# Tuning a minibinder against a molluscan ADF-H domain

The target was a molluscan protein containing an actin-depolymerizing factor homology (ADF-H) domain, and the sequence used may cover only one domain.

Target sequence: MASGVAVSDECIRVYDEIKMGHQWLYIIYRVSEDLRTIIVEEKAGHDKTYQDFVARLKQAEAKRQCRYAVFDVRFIQNDVPQERLAFFLWSPDMATIKQKMIYTSSKQALRNKMRGIHAEIQCTEDSDLTMSNILERICSKYT

The site comprised a target strand from Phe71 to Gln77, the loop bearing Asp79, a patch around Thr49 and Tyr50, and a helix presenting Met131, Ser132, Leu135, Glu136 and Cys139.

The starting 63-residue minibinder: SRRALRRAAAARLARKQGATWEQADYPDEFRFDYPDGRYAIVTVRLLKDGKPVYFPDWLPPLQ

Binder Tyr54 formed a backbone-to-backbone hydrogen bond with target Ile76, while binder Val53 and Phe55 lay against the target's strand and helix. All structures and outcomes here were computed, so every verdict on binding is a prediction from a modeled interface. Each variant mutated the baseline, meaning the best binder so far, and was compared with it.

1. Leucine 13 to phenylalanine, in the binder's first helix, was paired with tyrosine 54 to isoleucine, in its fourth strand. Both original residues rested against target Ile76. The pair was predicted to be harmful and was dropped. No reliable bound arrangement emerged, so there were no contacts to explain the loss or assign it to either mutation.

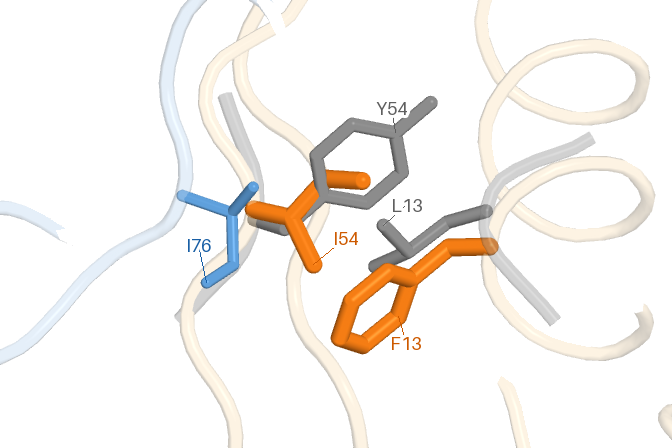
Tyrosine 54 to isoleucine and leucine 13 to phenylalanine beside target Ile76, with old side chains gray, new ones orange and target residues blue. Dashes in these pictures mark polar contacts in a single prediction; the text goes by what most predictions agree on, which may be fewer bonds.

2. This variant combined aspartate 33 to glutamate, proline 56 to isoleucine and leucine 62 to proline. Asp33, in the second strand, had no stable target contact; Pro56, in the fourth, grazed target Arg74 and Phe75; and Leu62, in a loop, leaned on target Pro81. Together the mutations were expected to help greatly, and all entered the baseline. Ile56 only brushed target Ile76, while Glu33 and Pro62 had no lasting partners. Elsewhere, binder Thr43 and Arg45 reached target Ser132, binder Leu47 met target Cys139, and binder Leu13 lost its packing against target Ile76. The benefit may have been indirect, and no single mutation could be credited.

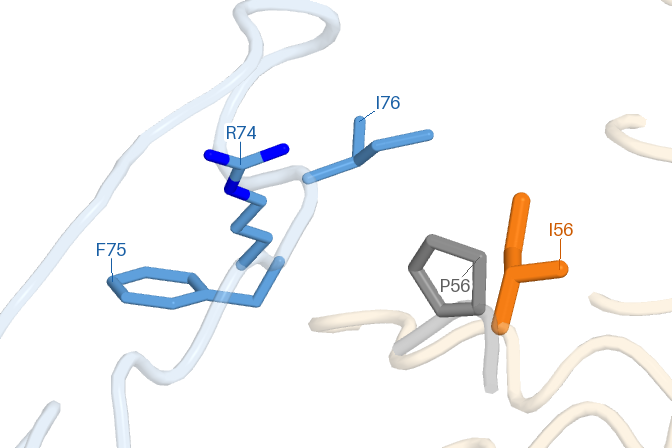
Proline 56 to isoleucine, with target Arg74, Phe75 and Ile76.

3. Arginine 45 to leucine, in the third strand, came with leucine 59 to glutamine, in a loop. Arg45 had lain against target Leu135, hydrogen-bonded to Ser132 and formed a salt bridge with Glu136; Leu59 had skimmed target Gln51. Predicted to be helpful, both were carried forward. Leu45 nestled against target Leu135 and Glu136, and Gln59 lightly touched target Thr49 and Gln51, although binder Asp57 lost a hydrogen bond to the Gln51 backbone. Exposed salt bridges compete with water, so nonpolar packing may have served as well, but neither mutation was tested alone.

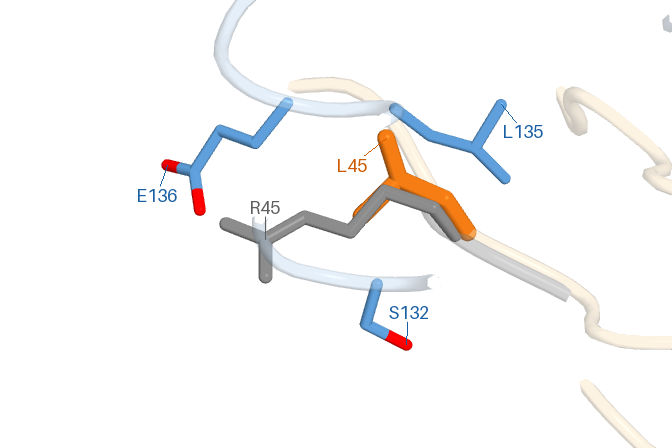
Arginine 45 to leucine, with target Ser132, Leu135 and Glu136.

4. Threonine 43 to serine accompanied aspartate 57 to leucine. Thr43, in the third strand, contacted target Met131. Asp57, in the fourth, sat against target Thr49 and Tyr50 and hydrogen-bonded to the latter's backbone. The variant was expected to hurt badly and was set aside. Ser43 still met target Met131, and Leu57 touched Tyr50 and Met131 without the hydrogen bond. Binder Ile56 gained contacts along the target strand, but binder Phe55 lost target Tyr50 and Phe71. Removing a polar anchor plausibly contributed.

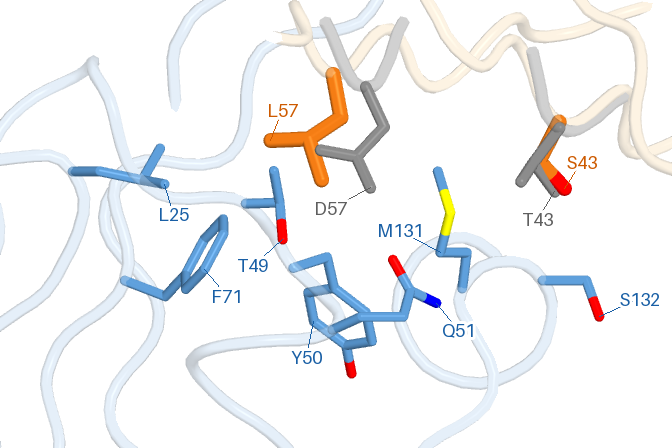
Aspartate 57 to leucine and threonine 43 to serine, with target residues including Thr49, Tyr50, Phe71 and Met131.

5. Aspartate 28 to glutamate lengthened a loop residue that hydrogen-bonded to target Ser132, while isoleucine 56 to leucine reshaped one that grazed target Arg74 and Ile76. The combination was predicted to be harmless but no improvement, so the baseline stood. Glu28 scarcely reached target Ser132, whereas Leu56 settled against Ile76; a small loss and gain may have canceled.

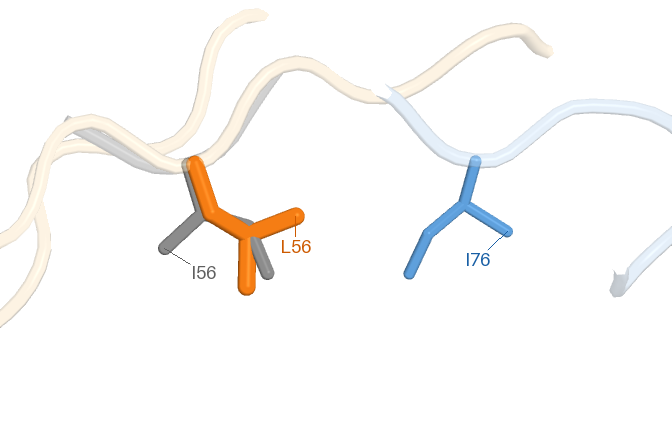
Isoleucine 56 to leucine, with target Ile76.

6. Leucine 45 to phenylalanine enlarged the side chain lying on target Leu135 and Glu136. It was expected to make little difference, and leucine stayed. The ring kept those partners and added target Ser132, suggesting room for bulk but little reward for it.

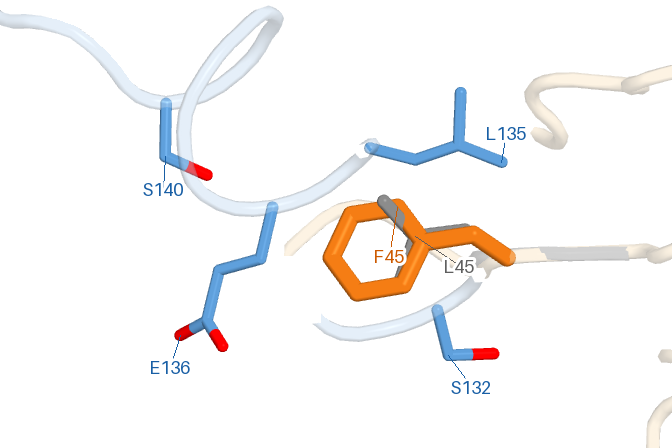
Leucine 45 to phenylalanine, with target Ser132, Leu135, Glu136 and Ser140.

7. Arginine 6 to leucine, at a helical position without steady target contact, was joined by isoleucine 56 to glutamine, at the fringe of target Arg74 and Ile76. The prediction was neutral, and neither was kept. Leu6 remained uninvolved and Gln56 made the same faint contacts, so isoleucine's nonpolar surface probably contributed little.

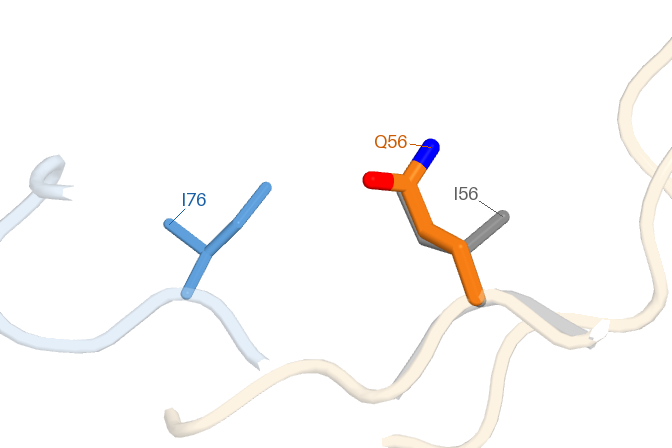
Isoleucine 56 to glutamine, with target Ile76.

8. Isoleucine 41 to alanine and leucine 47 to serine, both in the third strand, were combined with isoleucine 56 to proline. Ile41 had no stable partner, Leu47 brushed target Gln77 and Cys139, and Ile56 brushed target Arg74 and Ile76. The set was predicted to be harmful and was discarded. Ser47 met target Tyr142, while Ala41 and Pro56 made only glancing contacts. The binder's first helix gained contacts with target Thr143 and Ile76, but binder Val53 lost target Cys139, and binder Phe55 lost target Tyr50 and Phe71. Peripheral gains apparently did not repay lost central packing, though the responsible mutation was unclear.

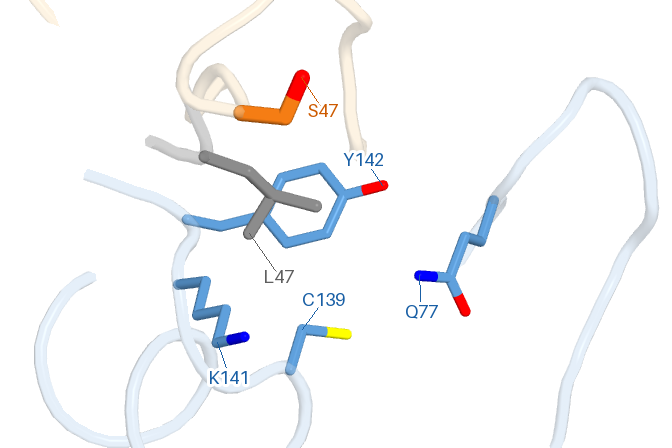
Leucine 47 to serine, with target Gln77, Cys139, Lys141 and Tyr142.

9. Proline 52 to phenylalanine replaced a fourth-strand residue in faint contact with target Ile76 and Gln77. This was expected to hurt, so proline remained. Phe52 added only a light touch on target Asn78. The contacts did not explain the loss; proline's restricted backbone may have helped shape the strand.

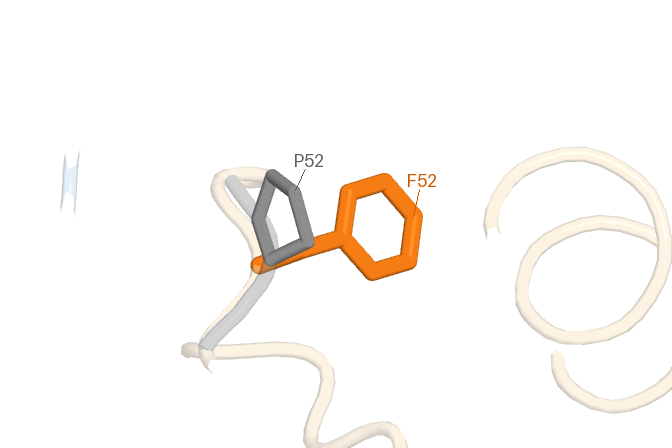
Proline 52 to phenylalanine, with no target residue near enough to draw.

10. Leucine 47 to phenylalanine put a ring where leucine had skimmed target Gln77 and Cys139. Predicted to be harmful, it was not retained. Phe47 pressed more fully against target Cys139, but a rigid ring may have fitted this edge awkwardly.

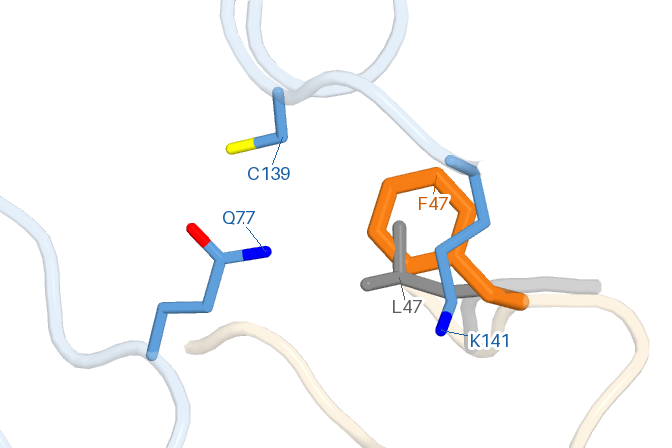
Leucine 47 to phenylalanine, with target Gln77, Cys139 and Lys141.

11. Leucine 47 to methionine, at that same edge, was paired with phenylalanine 55 to lysine. Phe55, in the fourth strand, had nestled among target Tyr50, Phe71, Val73, Met131 and Leu135. The pair was expected to hurt and was rejected. Met47 lay against target Cys139. Lys55 touched target Arg74, Met131 and Leu135 but lost the other partners, and binder Asp57 lost its hydrogen bond. Placing a charge in a hydrophobic pocket was the likelier cause.

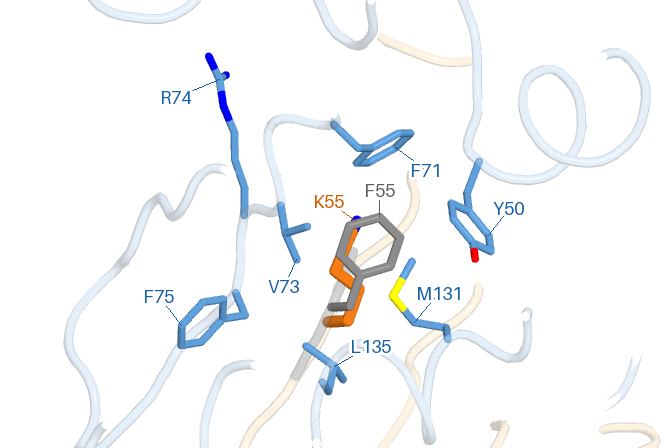
Phenylalanine 55 to lysine, with target residues including Tyr50, Phe71, Val73, Met131 and Leu135.

12. Leucine 45 to proline altered the strand residue covering target Leu135 and Glu136. The mutation was predicted to be harmful, leaving the baseline unchanged. Pro45 contacted target Ser132 and Leu135, and binder Phe55 lost target Val73. Proline lacks a backbone amide hydrogen and may have distorted this strand.

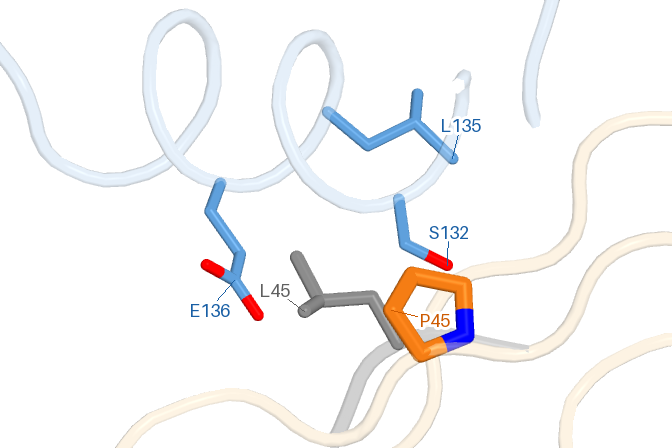
Leucine 45 to proline, with target Ser132, Leu135 and Glu136.

13. Leucine 47 to methionine was tested alone, where leucine grazed target Gln77 and Cys139. It was predicted to be harmless, without a gain to carry forward. Met47 rested on target Cys139, perhaps adapting more easily than a ring. This pointed to Lys55 as the liability in variant 11.

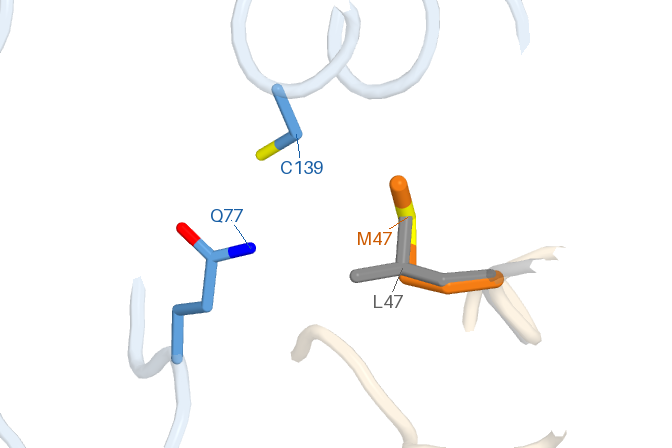
Leucine 47 to methionine, with target Gln77 and Cys139.

14. Aspartate 57 to asparagine removed the charge from the residue lying against target Thr49 and Tyr50 and bonded to the Tyr50 backbone. The swap was expected to hurt, and aspartate stayed. Asn57 gave up those contacts for a hydrogen bond to target Gln51. Because the side chains are similar in size, the carboxylate, a strong acceptor for backbone amides, probably mattered.

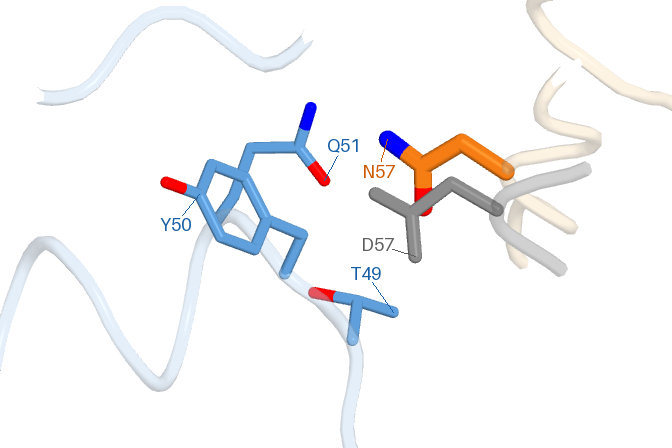
Aspartate 57 to asparagine, with target Thr49, Tyr50 and Gln51.

15. Proline 52 to methionine introduced a flexible chain where proline lightly met target Ile76 and Gln77. It was predicted to be very harmful and was dropped. Like Phe52, Met52 merely skimmed those residues and target Asn78, again suggesting that proline mattered through backbone shape.

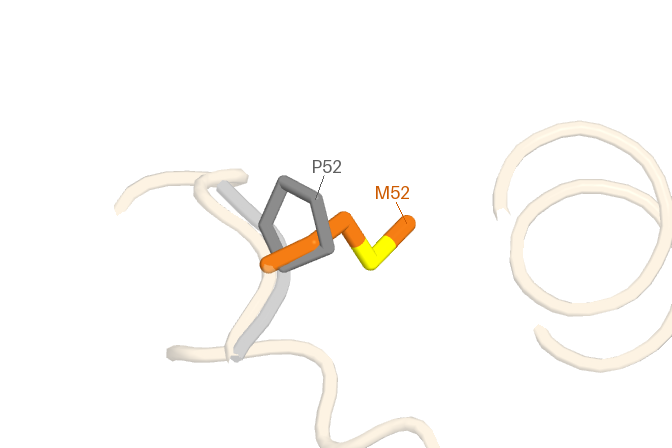
Proline 52 to methionine, with no target residue close enough to show.

16. Leucine 47 to tryptophan, phenylalanine 55 to isoleucine and aspartate 57 to tyrosine came together. The originals had, respectively, brushed target Gln77 and Cys139, filled the hydrophobic pocket and bonded to the target Tyr50 backbone. Expected to hurt severely, the variant was discarded. The binder shifted: Trp47 lay along the target helix, Ile55 retained only target Met131 and Leu135, and Tyr57 touched target Thr49, Tyr50 and Phe71 without the hydrogen bond. Binder Asp28, Thr43 and Leu45 also lost contacts with the helix. Poorer pocket filling, lost anchoring and added bulk could all have contributed.

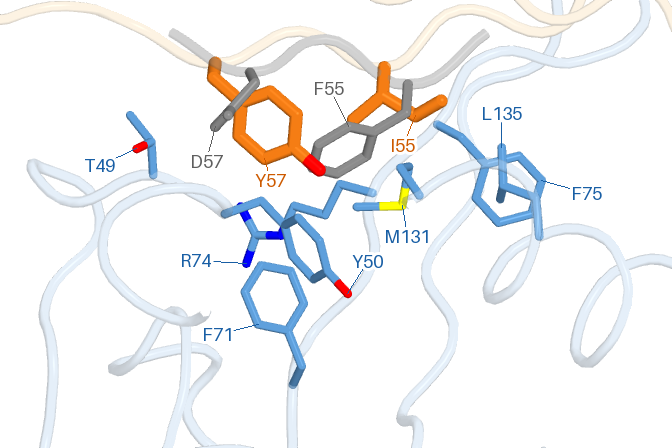
Phenylalanine 55 to isoleucine and aspartate 57 to tyrosine, with target residues including Thr49, Tyr50, Phe71, Met131 and Leu135.

17. Isoleucine 56 to proline restored the starting residue where isoleucine grazed target Arg74 and Ile76. This was predicted to be helpful and was kept. Pro56 itself only brushed target Arg74, but binder Phe55 now also lay against that residue. Proline may have steadied the backbone beside the ring. In hindsight, the other mutations probably drove both the gain in variant 2 and the loss in variant 8, although the surrounding sequences differed.

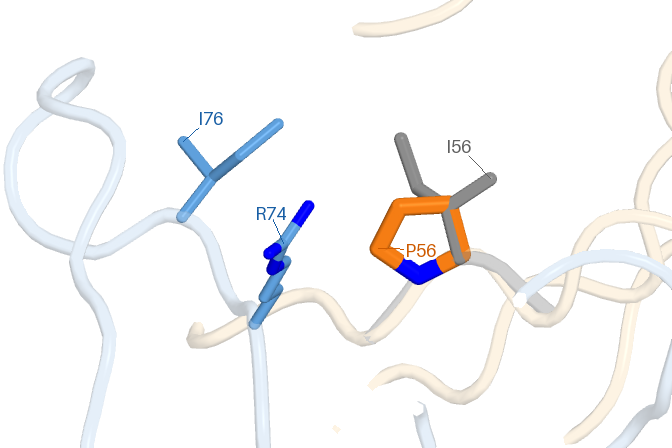
Isoleucine 56 to proline, with target Arg74 and Ile76.

Variant 17 was the best overall, predicted to be far better than the start, with a confidently modeled interface. It retained aspartate 33 to glutamate, arginine 45 to leucine, leucine 59 to glutamine and leucine 62 to proline.

Final sequence: SRRALRRAAAARLARKQGATWEQADYPDEFRFEYPDGRYAIVTVLLLKDGKPVYFPDWQPPPQ

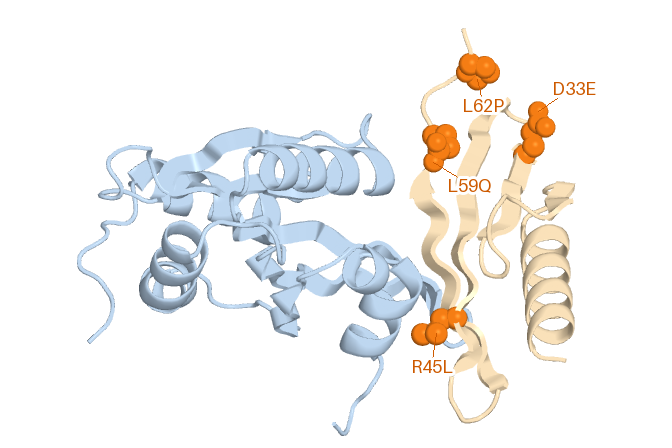
The final complex, with the target pale blue, the binder pale orange and side chains differing from the start as orange spheres.

The predictions favored a binder built around its fourth strand: Val53 against target Phe75, Gln77, Leu135 and Cys139; Tyr54 pairing its backbone with target Ile76; an aromatic Phe55 in the hydrophobic pocket; and an Asp57 carboxylate at the target Tyr50 backbone. They also favored prolines at binder positions 52 and 56, leucine or phenylalanine at 45, and leucine or methionine at 47. Binder Leu13, Lys16, Asp28 and Thr43 supplied supporting contacts with target Ile76, Asp79, Ser132 and Met131, respectively. On the binder, the predictions argued against replacing Pro52 or Asp57, putting a charge at 55, placing proline at 45, or adding an aromatic ring at 47.